# Interface edits in an antibody Fv against TnpV

Target, the TnpV protein of Eubacteriales (residues unprefixed): MKNETTVRTEIHYAQVRDYQLPLLTLPQTDNHEPLGKYARMYRTYLKTQRPVLYSRMLLNGSLWPHLQDVQKTACEWLERTMTNLLDKYPAPDKERAQLLWVAHMNGLKAQAEEVVVREVVYTE

Starting Fv (heavy chain H:, light chain L:, each numbered sequentially): VH: QVQLVQSGAEVKKPGASVKVSCKAFGYGHTGILLHWVRQAPGQGLEWVGWIILRLGMTNYAQKFQGRVTMTRDTSISTAYMELSRLRSDDTAVYYCARFGKLFWLFTRIDYWGQGTMVTVSS VL: DIQMTQSPSSVSASVGDRVTIACRASQSISSRLNWYQQRPGKAPQLLIYAGSNRHSGVPSRFSGSGSGTDFTLTINSLQPEDFATYYCQQHSKMGATFGGGTKLEIK

In silico complex, binder last:
Amino acid sequence: MKNETTVRTEIHYAQVRDYQLPLLTLPQTDNHEPLGKYARMYRTYLKTQRPVLYSRMLLNGSLWPHLQDVQKTACEWLERTMTNLLDKYPAPDKERAQLLWVAHMNGLKAQAEEVVVREVVYTE
Amino acid sequence: QVQLVQSGAEVKKPGASVKVSCKAFGYGHTGILLHWVRQAPGQGLEWVGWIILRLGMTNYAQKFQGRVTMTRDTSISTAYMELSRLRSDDTAVYYCARFGKLFWLFTRIDYWGQGTMVTVSS
Amino acid sequence: DIQMTQSPSSVSASVGDRVTIACRASQSISSRLNWYQQRPGKAPQLLIYAGSNRHSGVPSRFSGSGSGTDFTLTINSLQPEDFATYYCQQHSKMGATFGGGTKLEIK
């Protein structure tokens, strides 16, 4: 049977008698790794709304791969949604109307991001 | 909870079109991604496509590109799937379904409509 | 399009047996794979999501494993109600595809 000490690179250990006890709390560790925006939003959601699940995933090492997958998925959805919105609502000429172009693109990005966050990042 | 109720069975001739409806109850229209999946008699499940009700944004399986159109009416929380130029091998039960967000470890949302039998015969 | 290859297409087994069903994706889908159970005349029902997580109310005798391209559904100690057709389904690249199904029949 494999013990918990062979699975995790982000788990710190305390020595207890003859074995190493994994430490659950790593508050500073997640700050040194680059997480994308959506991965950070999802991690915060897990920490605040699903703390038991968060702790379990941290202990068994599935947290980081899952956060990366959420970030990748969210970015794929954002790109596809932006493309769809631009097809339906074409942007004004950037060279003739830069401020209108910026406002249009920012508006569409906000709409796309709202869908991505609702459908990809947060569960109901 | 979301509940999905579909329109009744249809019998069509080859070359015709069919439009199946799916009404979402208990949730409203915003943010719902609805899949359409079909199953021919004695056959496996086949994904047709999805629609996001809020945006009207769609994605179709390659097999159905050019023959399927998915739409919605947000005022009544209803999605539609229209399949044109029907052939006998389009005979199937057509389901609307909401699969949970699949990388969310705790999503429990897996709702299927009751299915709509579409029969295409001469 | 991501192709999903499911094997076997059918299997005969007895109550109490252990059954393993395999599903392979044509390219990596990470853990974006679900398993469904479909009884005759009924709509499919979710069993396993994200490769290995049981849906609410699913007995512990069902387990899923795998990531990337190769996934398995294992049913330990088959019960009479487990005789059904099982489908894997991927949801990568904003699409979805199902495997061809595995019909589990009583021997």

All structures and binding outcomes here are computed predictions, not measurements.

## H:M57I/H:F103T/H:F106S

In the starting design, the first reference, H:M57 of CDR-H2 lies against R80, T81 and N84. In CDR-H3, H:F103 contacts H66, V70, T73 and V120, while H:F106 covers a patch including Y42, R50 and L53. This candidate's predicted binding is stronger, and it becomes the reference.

H:I57 trades R80 for L85, a plausible hydrophobic match, and the H:T58 backbone gains a hydrogen bond to N84. H:T103 keeps only V70 and H:S106 disengages, but H:W104 now meets target M57 and H66. No single edit can be credited.

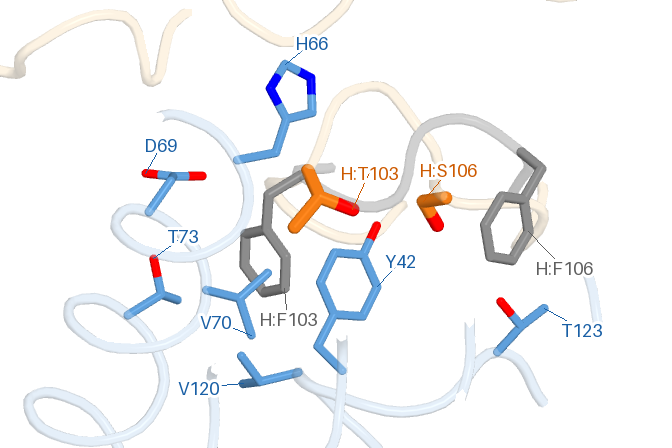
H:F103T/H:F106S near Y42, H66 and V70, with old side chains gray, new ones orange and target residues blue. Each close-up shows one of several predicted models, with close polar atoms joined by dashes; a bond that most other predictions lack is treated as absent in the text.

## H:T58R/H:L105W/H:T107Y

H:T58 bonds to N84, H:L105 contacts target Y42, L53 and M57, and H:T107 rests on T123. Modeling suggests that the edited binder loses much of its affinity, so the reference stays. The candidate cannot be placed reliably on the target; crowding by three larger side chains is only a guess.

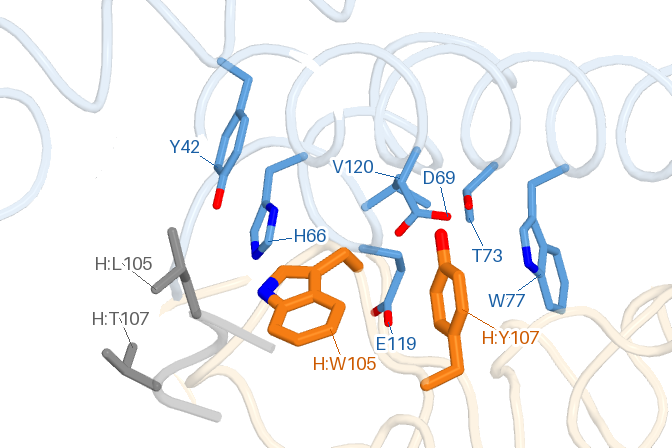
H:L105W/H:T107Y laid onto the reference pose, near Y42, H66 and E119.

## H:T103R/H:W104P

H:T103 touches V70, while H:W104 contacts target M57 and hydrogen-bonds to H66. The pair of edits is predicted to enhance affinity and is carried forward.

H:R103 lies along V70, T73 and V120 and hydrogen-bonds to Y42 and the backbones of V120, T123 and E124. H:P104 makes little contact, but the H:L105 backbone gains a bond to D69. Arginine's reach and hydrogen-bond donors probably suit the target's C-terminal backbone, and proline may stiffen the loop.

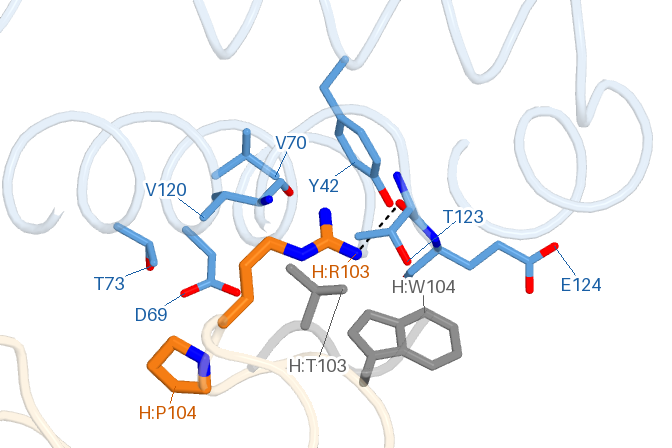
H:T103R/H:W104P with Y42, V120, T123 and E124.

## H:L55M/H:L105N/L:S30D

H:L55 of CDR-H2 sits against L85 and V115, H:L105 contacts P65, H66 and D69, and L:S30 of CDR-L1 grazes K72. In the model, these edits appear to impair binding severely, and they are dropped.

The pose shifts, H:M55 exchanges L85 for Q111, H:N105 disengages, and H:W50 leaves W77. A new salt bridge from L:D30 to K72 apparently cannot offset the lost hydrophobic packing.

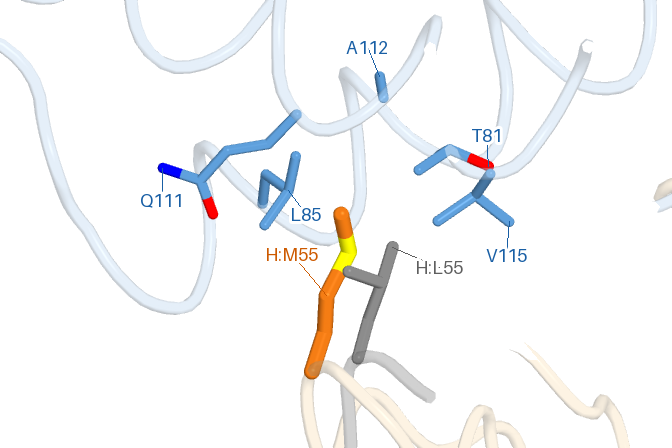
H:L55M beside L85, Q111 and V115.

## L:S30E/L:K93F

L:S30 lies at the edge of K72, and L:K93 of CDR-L3 runs along E76, W77 and R80. Introducing these edits lowers predicted affinity, leaving the reference unchanged.

L:E30 pairs with K72, while L:F93 contacts W77, R80 and T81 but not E76. Removing a positive charge beside E76 may be costly, though the two effects cannot be separated.

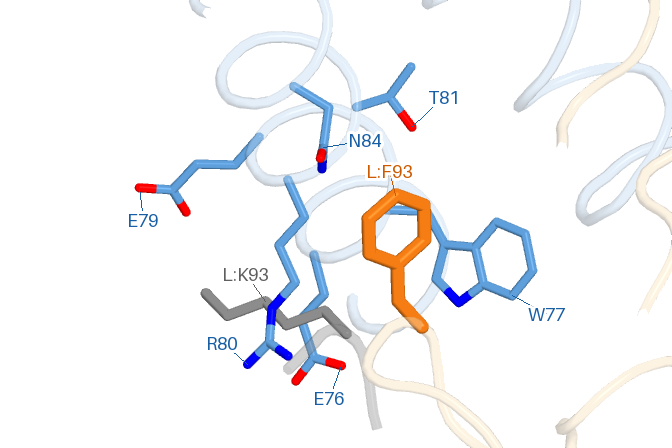
L:K93F among E76, W77, R80 and T81.

## H:R54D/H:R103V

H:R54 of CDR-H2 forms a salt bridge with E114 and contacts V115 and the like-charged R118. H:R103 bonds to Y42 and the C-terminal backbone. The edits yield a binder expected to grip less firmly, and it is set aside.

In a shifted pose, H:D54 finds no lasting partner, and H:V103 merely rests on Y42 and T123. The lost polar contacts probably outweigh any relief of repulsion from R118.

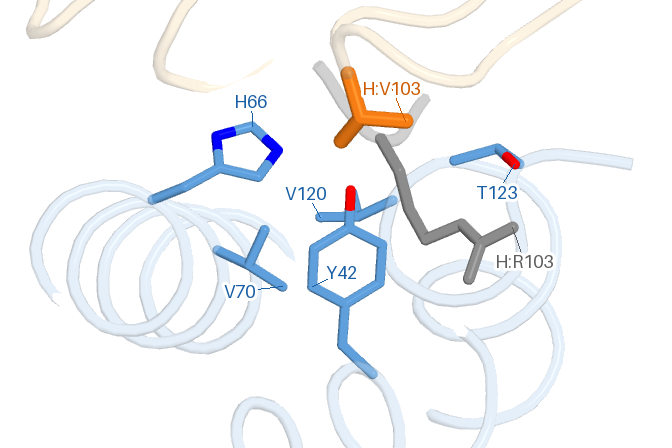
H:R103V near Y42, V120 and T123, with the reference laid onto the new pose.

## H:R103I/H:L105G/L:S92T

H:R103 holds its hydrogen-bond network, H:L105 contacts P65, H66 and D69, and L:S92 of CDR-L3 brushes W77. Computed binding in this candidate is about as strong as in the reference, which stays.

H:I103 lies against Y42 and V70, while H:G105 and L:T92 make little or no contact. H:R108 gains a salt bridge and a hydrogen bond with E119, which may compensate for the missing network.

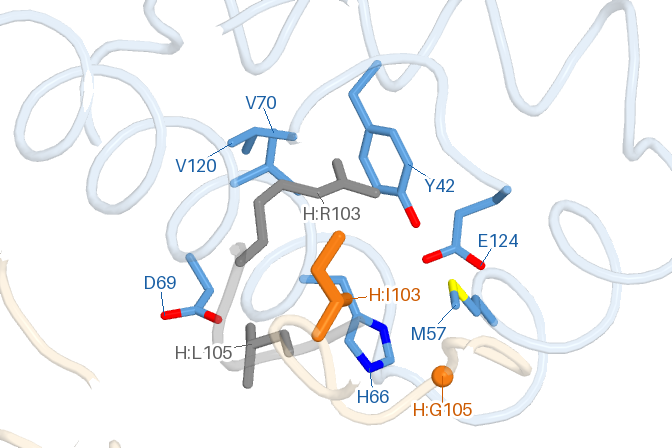
H:R103I/H:L105G near Y42, H66 and V70, with the reference laid onto the new pose.

## H:L33G/L:M94E

H:L33 of CDR-H1 leans on W77, and L:M94 of CDR-L3 on R80. Modeling suggests a large loss of affinity, and neither edit is kept.

H:G33 no longer reaches W77, while L:E94 forms a salt bridge with R80. An exposed charge pair is probably a poor substitute for nonpolar cover on this helix face.

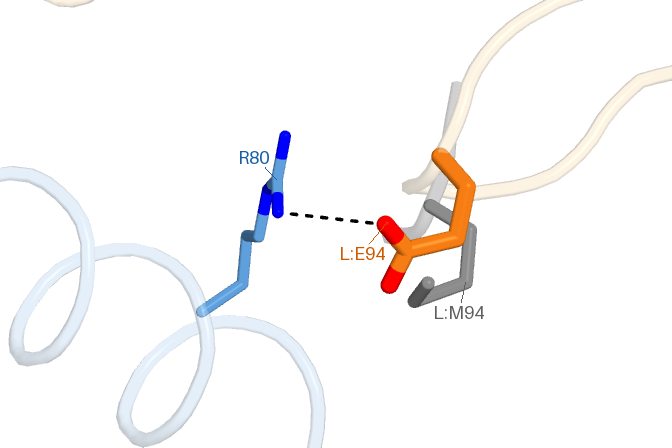
L:M94E beside R80.

## H:G31A/L:K93F

H:G31 of CDR-H1 only skims V115 and E119, and L:K93 contacts E76, W77 and R80. These edits are predicted to leave affinity about the same, and the reference stands.

The pose shifts, with H:A31 meeting V115 and R118 and L:F93 keeping W77 and R80. New CDR-H1 hydrogen bonds to E119 and E124 may balance the contacts lost at E76, W77 and N84.

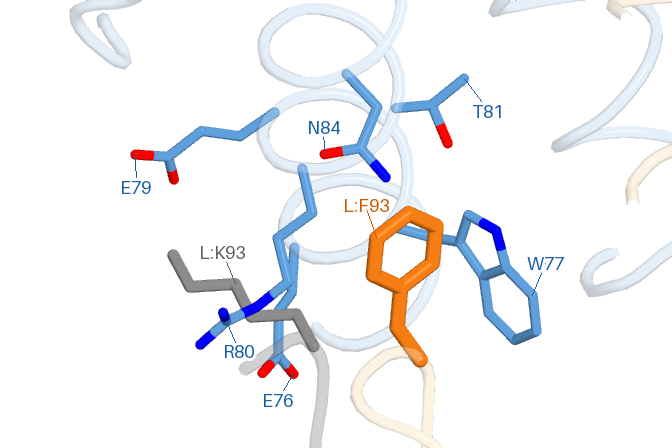
L:K93F with E76, W77, R80 and N84.

## H:L55I/H:L102Q

H:L55 contacts L85 and V115, and H:L102 of CDR-H3 spans W77 and V120. The edits appear to impair modeled binding greatly and are discarded.

H:I55 retains only L85, H:Q102 disengages, and in the altered pose H:R103 loses its bond to Y42. These nonpolar surfaces likely prefer leucine to a differently branched or polar side chain, although neither edit is tested alone.

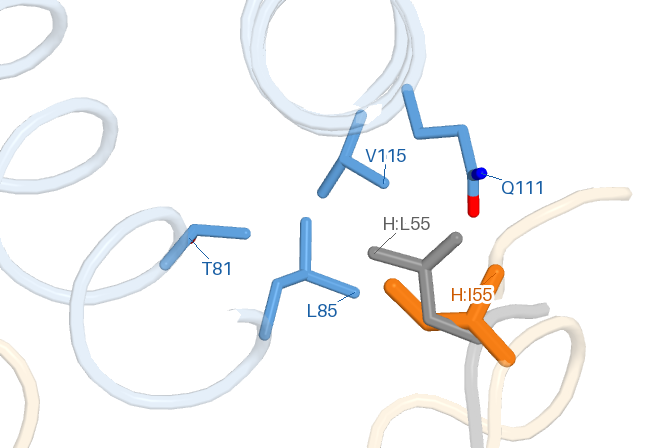
H:L55I near T81, L85 and V115.

## H:L105G/L:G95L

H:L105 contacts P65, H66 and D69, its backbone bonding to D69, while L:G95 of CDR-L3 has no stable partner. Introducing these edits raises predicted affinity, making this candidate the reference.

The binder repositions, and the H:G105 backbone bonds to R50. H:R103 adds a bond to the V121 backbone, H:R108 pairs with E119, and H:I52 meets V115. L:L95 only grazes R80, so the gain probably comes from the rearrangement. H:L105G also occurs in an earlier neutral candidate, so its value may depend on context.

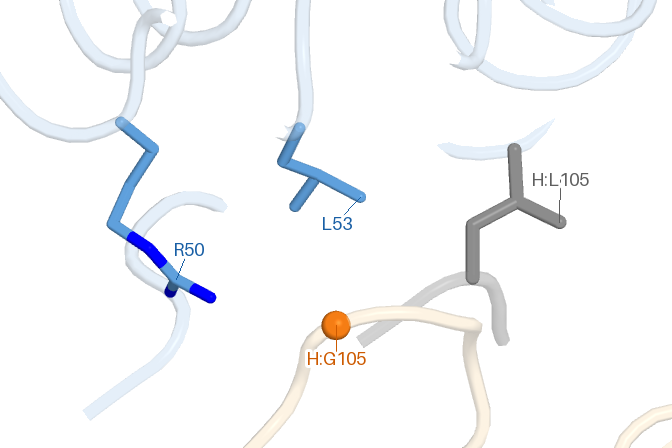
H:L105G near R50 and L53, with the previous reference laid onto the new pose.

## H:T30R/H:K101V

H:T30 of CDR-H1 makes no consistent contact. H:K101 of CDR-H3 bonds to the backbones of R118 and Y122 and touches E119 and T123. The resulting binder is expected to grip about as firmly, and the reference is retained.

H:R30 scarcely reaches R118, and H:V101 contacts W77. That packing and a new bond from H:N59 to N84 may make up for the lysine's bonds.

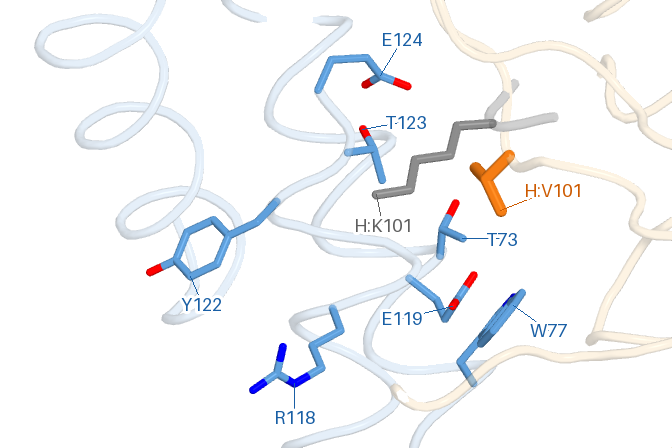
H:K101V with W77, R118, E119 and Y122.

## H:G105R/H:T107G

The H:G105 backbone bonds to R50, and H:T107 lightly touches T123 and E124. Predicted binding is weaker in this candidate, which is not adopted.

H:R105 puts a positive charge near R50, and H:G107 has no regular contact. H:R103 loses its bonds to V120 and V121, suggesting that repulsion, added flexibility or both disturb the loop.

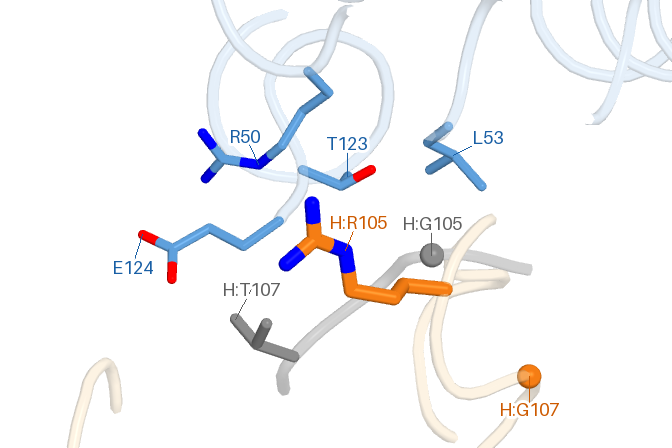
H:G105R/H:T107G near R50, T123 and E124.

## H:I32E/L:K93F

H:I32 of CDR-H1 brushes E119, while L:K93 lies against E76 and makes backbone hydrogen bonds with E76 and R80. Modeling suggests that the binder loses affinity, so the reference holds.

H:E32 gains a salt bridge with R118 and a backbone bond to E119. L:F93 loses the bond to E76, and L:R32 loses its packing against K72 and T73. These light-chain losses may outweigh the gains.

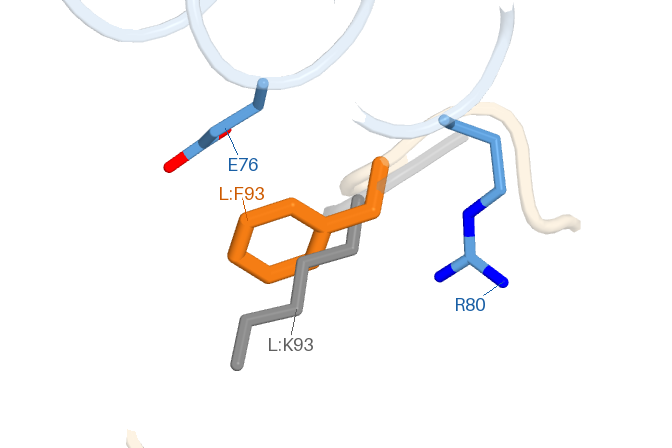
L:K93F beside E76 and R80.

## Final design

The best design overall carries H:M57I/H:F103R/H:W104P/H:L105G/H:F106S/L:G95L. It is predicted to bind far better than the start, with moderate confidence in its modeled interface.

Final sequence: VH: QVQLVQSGAEVKKPGASVKVSCKAFGYGHTGILLHWVRQAPGQGLEWVGWIILRLGITNYAQKFQGRVTMTRDTSISTAYMELSRLRSDDTAVYYCARFGKLRPGSTRIDYWGQGTMVTVSS VL: DIQMTQSPSSVSASVGDRVTIACRASQSISSRLNWYQQRPGKAPQLLIYAGSNRHSGVPSRFSGSGSGTDFTLTINSLQPEDFATYYCQQHSKMLATFGGGTKLEIK

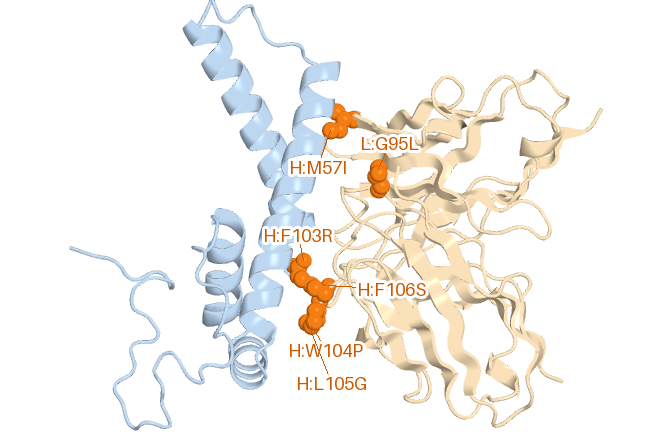
The final complex, with the target pale blue, the binder pale orange and side chains that differ from the start as orange spheres.

## What the predictions favor

Because every candidate combines edits, preferences at single positions are inferences. The predictions favor nonpolar cover on the target's helices: H:L33 and L:M94 on W77, H:L55 and H:I57 around L85, and H:I52 with H:L55 on V115.

In CDR-H3, they favor long hydrogen-bond donors facing the target's C-terminal stretch, chiefly H:R103, with H:R108 paired to E119. Aliphatic residues at H:101 or H:103 can be tolerated when other contacts form. A compact H:P104, H:G105 and H:S106 loop tip serves better, alongside the other retained edits, than the original bulky one. Elsewhere, the favored design keeps basic side chains by acidic ones: H:R54 at E114, L:R32 at D69 and E76, and L:K93 at E76.

The predictions argue against replacing H:L55, trading away hydrophobic packing at H:33 or H:102, and placing bulk or positive charge at H:105. A new salt bridge is no guarantee: every candidate that adds an acid paired with K72, R80 or R118 is predicted to bind more weakly.